The target is a NifU C-terminal domain-containing protein from Pseudonocardia, part of the NIF system for iron-sulfur cluster assembly.

Target sequence: MEHQNAEVHRAVDDIGSIVRRDGGELDFRTYDPETGELVVAFRKAGNDDCVTCTIDEPMVRAFLEEAVRAQGVELASLRIQTPAG

The site spans two helical stretches and a neighboring loop, and the binder is a nanobody of 124 residues.

Starting design: QVQLVETGGGLVQPGGSLRLSCAASGFNFGGAFMGWARQVPGKGLEWVSYIYGRVAVKYQSSVKGRFTISRDNAKSTVYLQMNSLKPEDTAVYYCARLKLASDPDDDDDSDVYWGQGTQVTVSS

Here is the predicted structure of the unmutated complex.
């Protein structure tokens, strides 16, 4: 039973491409289909380089929740790991 | 073919409002990652706002609280409501579709699809 694992990876890949265009990084860590928990690692773009929109952790949360839902998956929880904190 | 057509630009006094519209065609609009960018005279292109899905939005700090991005999926249209306009907002505004990794290939390799732009001029 892994029908949700590929969908979750696609959602993380989609949002990762947007985060990387913004200058940050978003990496998949784990997805537990029994608990419904997704863990990702997020590094925000350098703020002093971005004149316009820098994607931050609340935005990554919102974007991932929409992307996972668009793949037909409802997460029970989403954990976003950041460097130094 | 992906097409994005902006309307609603014009001349407005400082403190005024405009509403831009972006009519989209040629792709699955409901799943699309959309945005607005602007070209300020003498400066490079800068992102203004993004919208993805039902509620996921992001704004450039200089427009937060003044601009509101929204979408109407039934009309395949993205909007930018611009309030409390300042001379610094003078720019050509472009609608954009940001291609996601999972989006189907269109006939084009582009990572971002652009409209033709609409001029906004804020002047006394």
């Amino acid at each position: 039973m892994e029908h949700q694992n590929a969908e979750v990876h696609r959602a993380v890949d989609d949002i990762g491409s947007i985060v990387r265009r913004d200058g940050g990084e978003l990496d998949f860590r784990t997805y537990d289909p029994e608990t419904g928990e997704l863990v990702v690692a997020f590094r925000k773009a350098g703020n002093d380089d971005c004149v316009t929109c820098t994607i931050d952790e609340p935005m990554v949360r919102a974007f991932l929740e929409e992307a996972v839902r668009a793949q037909g998956v409802e997460l029970a929880s989403l954990r976003i790991q950041t460097p130094a904190g | 073919q992906v097409q994005l057509v902006e309307t609603g630009g014009g001349l407005v006094q400082p403190g005024g409002s405009l509403r831009l519209s972006c009519a989209a065609s040629g792709f699955n609009f409901g799943g699309a990652f959309m945005g607005w960018a602007r070209q300020v005279p003498g400066k490079g292109l800068e992102w203004v706002s993004y919208i993805y899905g039902r509620v996921a939005v992001k704004y450039q700090s200089s427009v937060k609280g003044r601009f509101t991005i929204s979408r109407d999926n039934a009309k395949s249209t993205v909007y930018l409501q611009m309030n409390s306009l300042k001379p610094e907002d003078t720019a050509v505004y472009y609608c954009a579709r940001l291609k996601l990794a999972s989006d189907p290939d269109d006939d084009d390799d582009s990572d971002v699809y652009w409209g033709q732009g609409t001029q906004v001029t804020v002047s006394s």

Nothing here is measured: all structures and binding outcomes are computational predictions. Numbering runs sequentially along each chain and follows no antibody scheme.

At the start, binder F33 in CDR1 rests on target I18 and F63. CDR2 lies along the target helix carrying M59, A62, F63 and E66, while CDR3 meets target D14 and I18. Each mutant is built on the baseline, the best design so far, and compared with it. Mutations always refer to the binder.

A56P with K58E, and the consequence for complex formation: a predicted loss. In the baseline's CDR2, A56 lies against target A62 and F63, and binder K58 against target C53 and M59. The mutant cannot be placed reliably, so there are no new contacts to interpret. Either the backbone restriction of proline or the charge reversal could be responsible. The starting design stays.

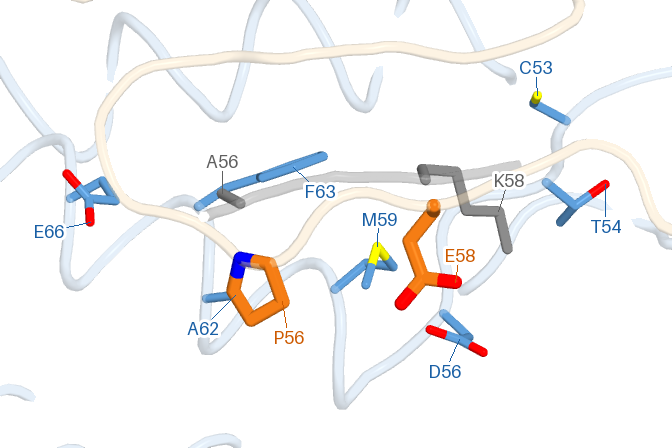
K58E and A56P laid onto the earlier design's pose near target C53, M59, A62 and F63, with old side chains gray, new ones orange and target residues blue. These views use one predicted model apiece and draw its polar contacts as dashes; the text follows the consensus of the predictions, so the two can differ.

By the model's reckoning, the V57F, K58P, A101G mutant is a far stronger binder than the baseline. In CDR2, V57 only grazes target F63, whereas the new ring covers target M59, A62 and F63. Binder V55 also settles onto target A62, F63 and E66, while binder A56 leaves target A62 and position 58 loses its contacts. In CDR3, G101 keeps the backbone hydrogen bond to target D14. Burial of the hydrophobic helix face is a plausible cause, though no mutation is isolated. This becomes the baseline.

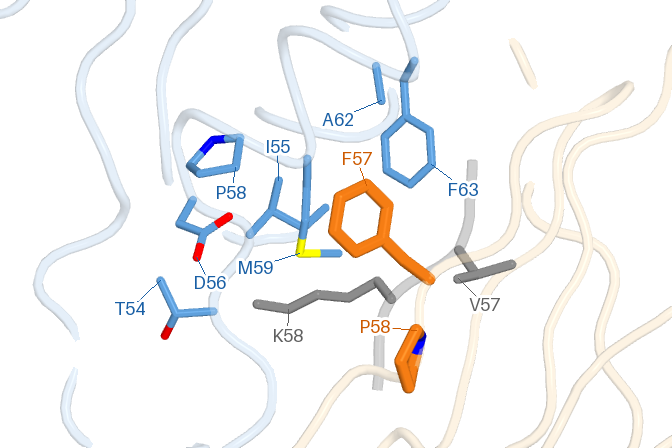
V57F and K58P beside target M59, A62 and F63.

The F33Y mutant is expected to bind far more weakly than the baseline. The CDR1 ring keeps target I18 but loses target F63. Binder Y52 picks up target I18, but binder R54 lets go of target E66 and R69, and binder F57 of target A62. The only addition is a hydroxyl, which suggests that this nonpolar spot has little room for a polar group.

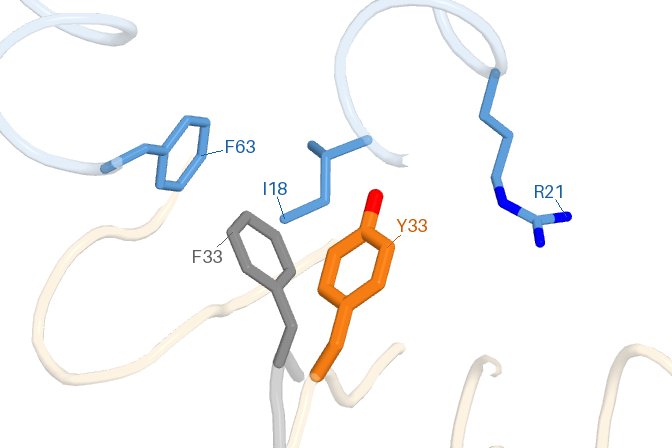
F33Y with target I18, R21 and F63.

Consider F33I, V55N and K99Y, which together greatly worsen predicted binding. They replace the ring bridging target I18 and F63, the valine on target A62, F63 and E66, and a CDR3 lysine that merely skims the surface. No dependable pose emerges, so contacts cannot apportion the damage.

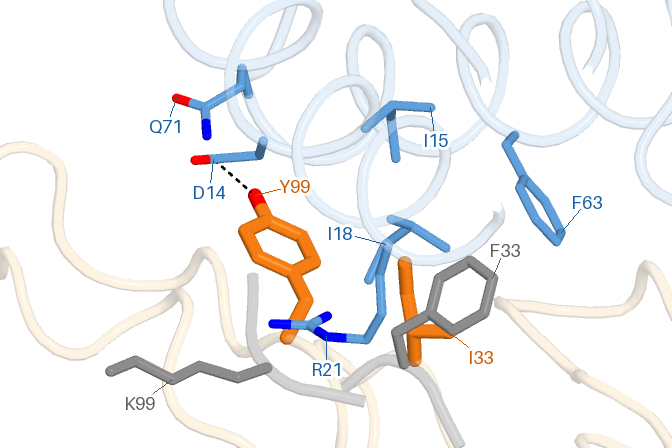
K99Y and F33I near target D14, I18, R21 and F63.

L100Y with D111R on the target: probable impairment, and a large one. In the baseline's CDR3, L100 fits against target D14 and I18, and binder D111 makes a backbone hydrogen bond to target R21. The mutant's placement is uncertain. Tyrosine may be too bulky, or the new arginine may be repelled by target R21.

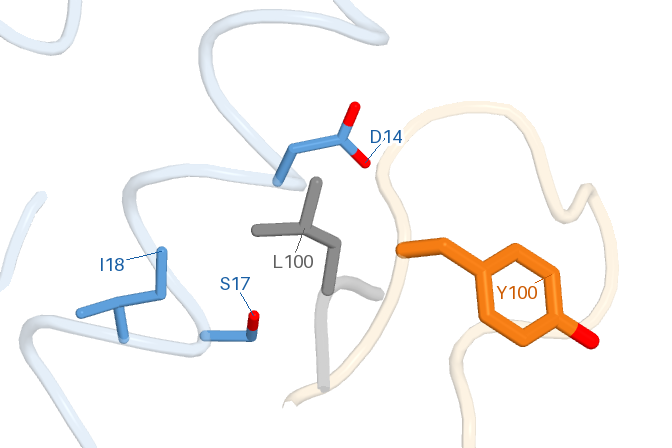
L100Y beside target D14, S17 and I18.

Y50M with L100V, and the consequence for the complex: a large predicted loss. In CDR2, Y50 touches target I55, M59 and F63; methionine keeps only F63 and adds target I18. Binder V100 still reaches target D14 and I18, but its neighbor G101 loses the backbone bond to target D14. Binder Y52 and R54 also slip off target I15 and R69, respectively. Both loops seem disturbed, and neither mutation can be blamed alone.

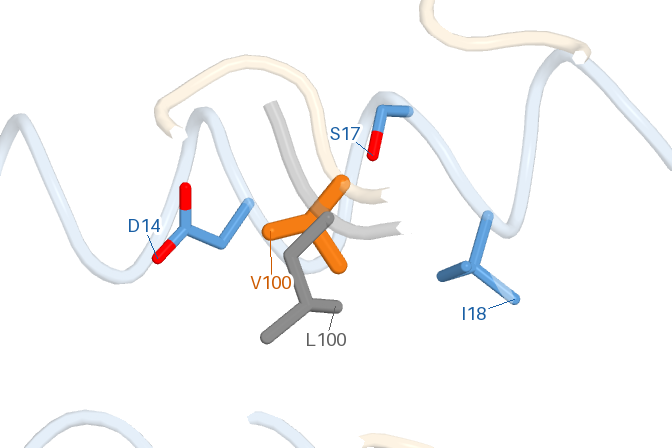
L100V with target D14, S17 and I18.

By the model's reckoning, the Y52T, G53I, Y59L mutant binds far more weakly than the baseline. All three sit in CDR2. Beforehand, binder Y52 spans target I15, F63, E66 and A67, binder G53 just brushes target E66, and binder Y59 lies along the target loop. The mutant has no trustworthy pose. Losing the broad ring at 52 or crowding the glycine position could account for that.

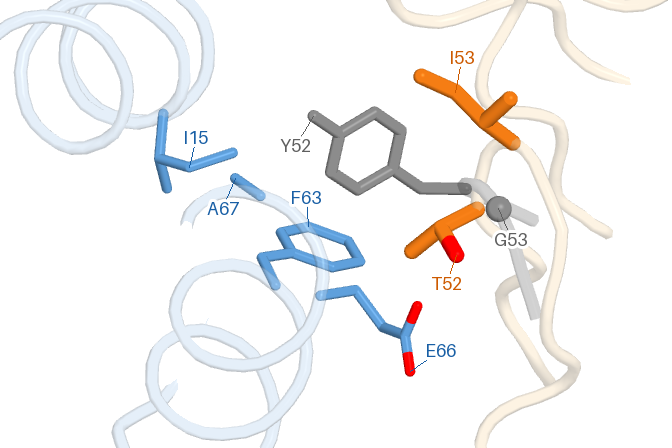
Y52T and G53I near target I15, F63, E66 and A67.

The Y50V, Y52F, Y59V mutant is expected to show much weaker binding than the baseline. Binder F52 keeps the tyrosine's partners, but both valines fall short. Binder V50 loses target I55 and hardly reaches target M59 and F63, while binder V59 gives up the hydrogen bonds to the target loop. Binder Q60 also leaves target T52. Removing two large rings at once may leave this side of the interface underfilled.

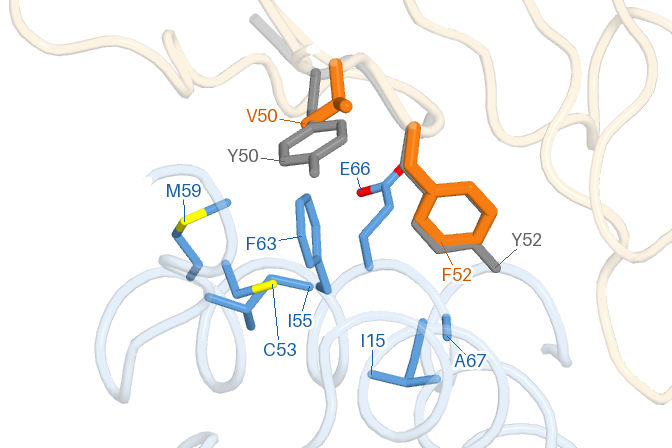
Y52F and Y50V among target I15, I55, M59, F63 and E66.

Consider V55N, which leaves predicted binding about where it is. Asparagine in this CDR2 position retains target A62 and F63 but not E66. Binder R54 loses its backbone bond to target E66 and its contact with target R69, while binder Y59 gains a hydrogen bond to target D22. These shifts may cancel, and the result points toward F33I or K99Y in the earlier triple mutant. The baseline keeps valine.

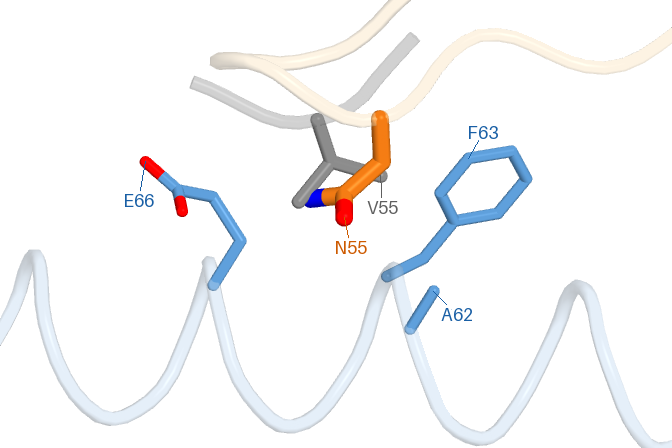
V55N against target A62, F63 and E66.

Y59V on the target: a predicted improvement. The CDR2 tyrosine contacts target T52, C53, T54 and M59 and hydrogen bonds to the backbone of target C53, T54 and I55. Valine touches only target T54, so the contacts do not explain the gain. Since Y59V helps alone, the earlier loss with Y50V and Y52F probably arises from those mutations or from the combination. Y59V is carried forward.

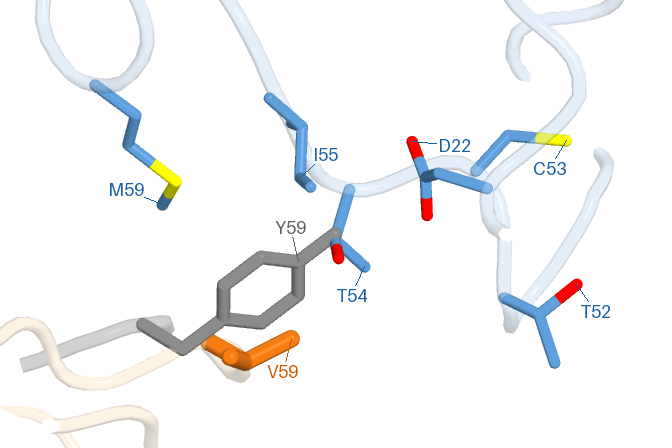
Y59V beside target T52, C53, T54, I55 and M59.

F57Y with G101A, and the consequence for complex formation: no real difference is predicted. Tyrosine keeps the ring's hold on target M59, A62 and F63 and adds target P58. Alanine keeps the backbone bond to target D14 and adds target D13. Elsewhere, binder Y50 gains target M59 and binder V59 loses target T54. Position 57 appears to accept either ring, and the baseline stands.

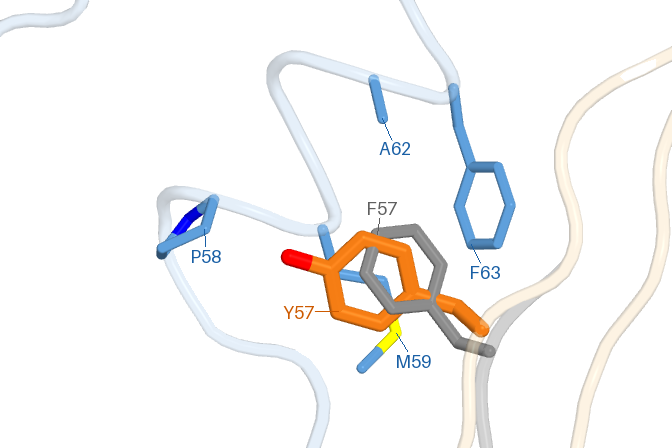
F57Y over target P58, M59, A62 and F63.

By the model's reckoning, the P58D, G101A mutant is a stronger binder than the baseline. Binder position 58 scarcely meets target M59 with either side chain. Binder A101 adds contact with target D13 and a backbone hydrogen bond to target S17 alongside the one to D14, and binder V59 now reaches target M59. Alanine may steady CDR3, and removing proline may relax CDR2. G101A brings no net gain alongside F57Y, so the credit stays with the pair. Both enter the baseline.

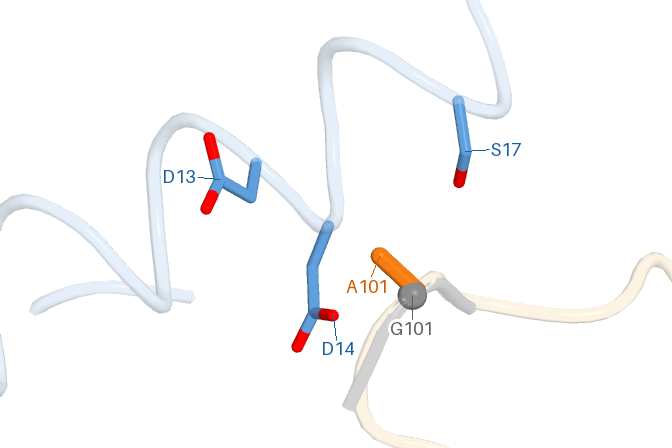
G101A with target D13, D14 and S17.

The Y50F mutant is expected to bind far more weakly than the baseline. Without its hydroxyl, the ring keeps target F63 but trades target I55 for M59. Binder F57 loses target A62, and binder V59 loses target M59. The hydroxyl may help position this part of CDR2, although no hydrogen bond from it to the target is evident.

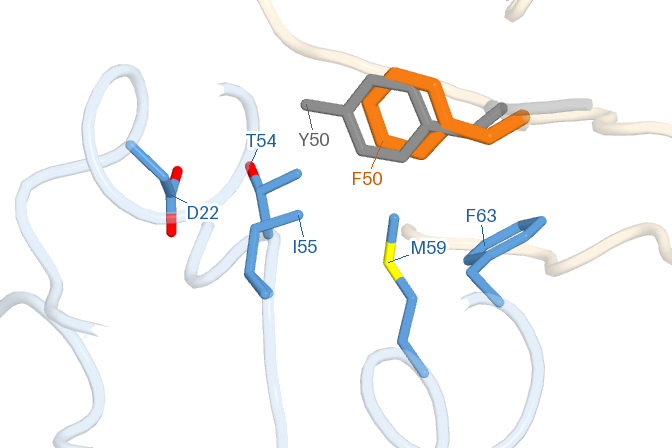
Y50F near target D22, I55, M59 and F63.

Consider V59L, which leaves modelled binding essentially unchanged. Leucine meets target T54 and M59 just as valine does, and in CDR3, L98 picks up target R21. The extra carbon finds no new partner, suggesting that either aliphatic side chain serves here. Valine stays.

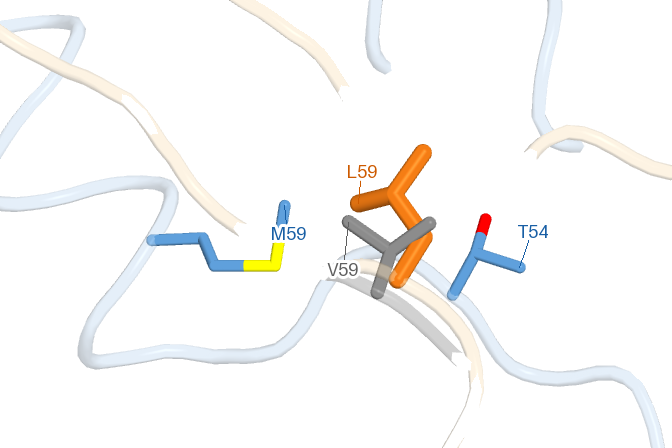
V59L beside target T54 and M59.

F57S, V59S and A101N on the target: a predicted impairment. Binder S57 retains target M59 but loses A62 and F63, and binder S59 makes no lasting contact. Binder N101 gains a hydrogen bond to target D13 and keeps the backbone bond to target D14, but loses that to S17. The small polar serines probably leave the hydrophobic patch uncovered, though the three effects are not separated.

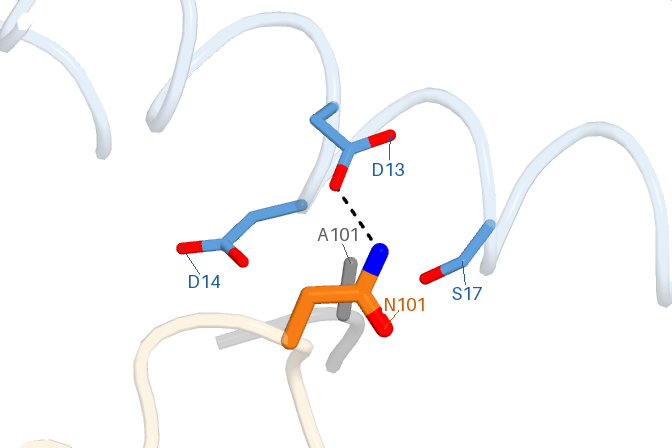
A101N with target D13, D14 and S17.

L100H and its consequence for complex formation: a large predicted loss. Histidine touches target D14 and I18 as leucine does. Further away, binder Y50 loses target F63 and binder L98 gains target R21. These modest shifts hardly explain the size of the drop. A flat, polar imidazole is presumably a poorer match for target I18 than leucine is.

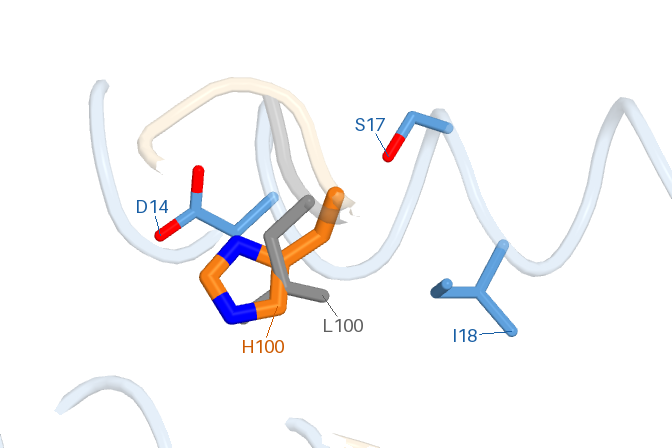
L100H against target D14, S17 and I18.

By the model's reckoning, the F33H, R54G, A101L mutant is a much weaker binder than the baseline. Histidine keeps target I18 but loses F63, as tyrosine does in the same position. Glycine gives up the arginine's salt bridge and backbone bond to target E66, along with its contact with target R69. Leucine lies on target D13 and S17 and keeps only the backbone bond to D14. Binder Y50 also loses target I55. Any of the three mutations could contribute.

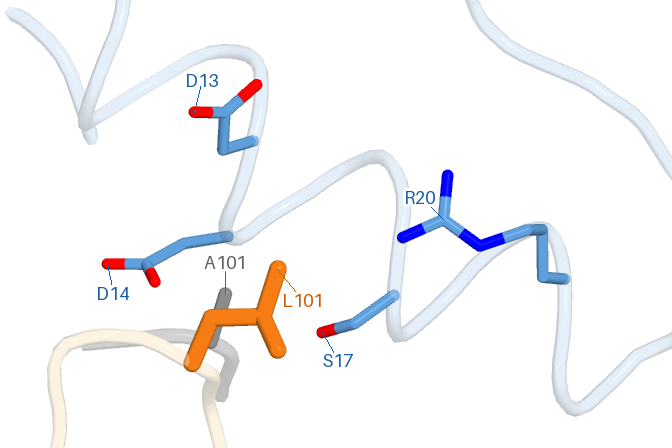
A101L near target D13, D14, S17 and R20.

The L100D mutant is expected to show far weaker binding than the baseline. Leucine's packing against target D14 and I18 disappears, and a carboxylate now sits close to that of target D14. Binder A101 and S102 both lose their backbone bonds to target D14, and binder Y50 leaves target F63. Charge repulsion likely compounds the loss of hydrophobic contact and dislodges this stretch of CDR3.

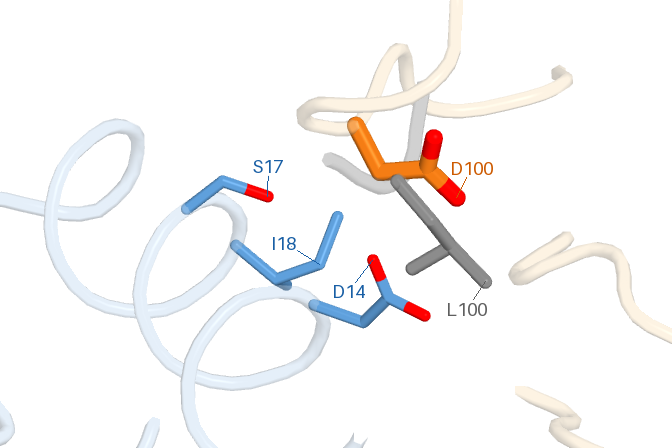
L100D beside target D14, S17 and I18.

Consider G30S, V59Y and L98H, which together sharply worsen predicted binding. Position 30 in CDR1 has no stable contact before or after. The restored tyrosine touches only target M59, without its former bonds to the loop. In CDR3, H98 meets target I18 as leucine does, but binder V112 loses target R21. Undoing a favorable mutation and placing a polar ring on target I18 may both hurt. The baseline is retained.

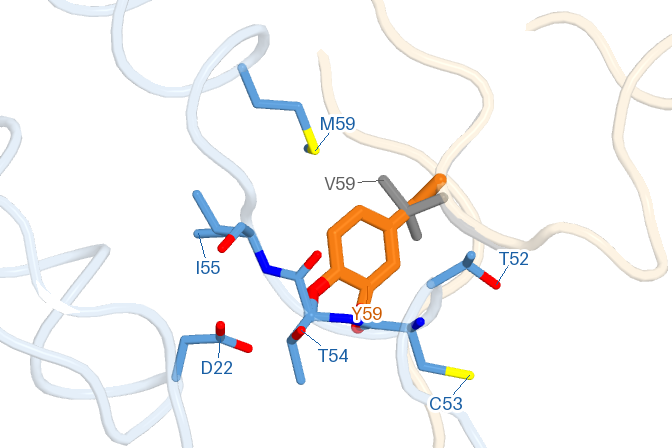
V59Y with target T52, C53, T54, I55 and M59.

The best design overall is the baseline reached with P58D and G101A. It differs from the start by V57F, K58D and Y59V, with position 101 back at alanine. Its modelled interface is confident, and it is predicted to bind far better than the starting design.

Final design: QVQLVETGGGLVQPGGSLRLSCAASGFNFGGAFMGWARQVPGKGLEWVSYIYGRVAFDVQSSVKGRFTISRDNAKSTVYLQMNSLKPEDTAVYYCARLKLASDPDDDDDSDVYWGQGTQVTVSS

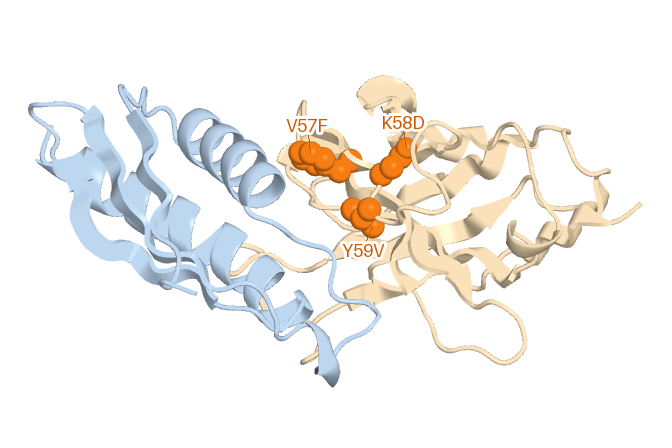
The whole final complex, with the target pale blue, the binder pale orange and the side chains that differ from the start as orange spheres.

The predictions favor a binder that covers the hydrophobic surface around target I18, M59 and F63 with well-matched rings. That means phenylalanine at binder position 33, tyrosine at 50, and an aromatic side chain at 57, with Y52 retained across target I15 and F63. Similar rings are not always interchangeable: adding a hydroxyl at 33 and removing one at 50 are both heavily penalized.

In CDR3, the predictions favor leucine at 100 against target I18, with a small residue at 101 and with S102 preserving the backbone hydrogen bonds to target D14. Binder L98 and the salt bridge from binder R54 to target E66 also look worth keeping, although, like binder Y52, they are changed only in combinations. At binder position 59, valine or leucine is preferred to tyrosine despite fewer contacts. Position 55 tolerates asparagine, and the aspartate at 58 makes little direct contact.

The changes to avoid, by these predictions, are polar side chains facing target I18, a negative charge at binder position 100 beside target D14, and small replacements for the rings that cover target F63.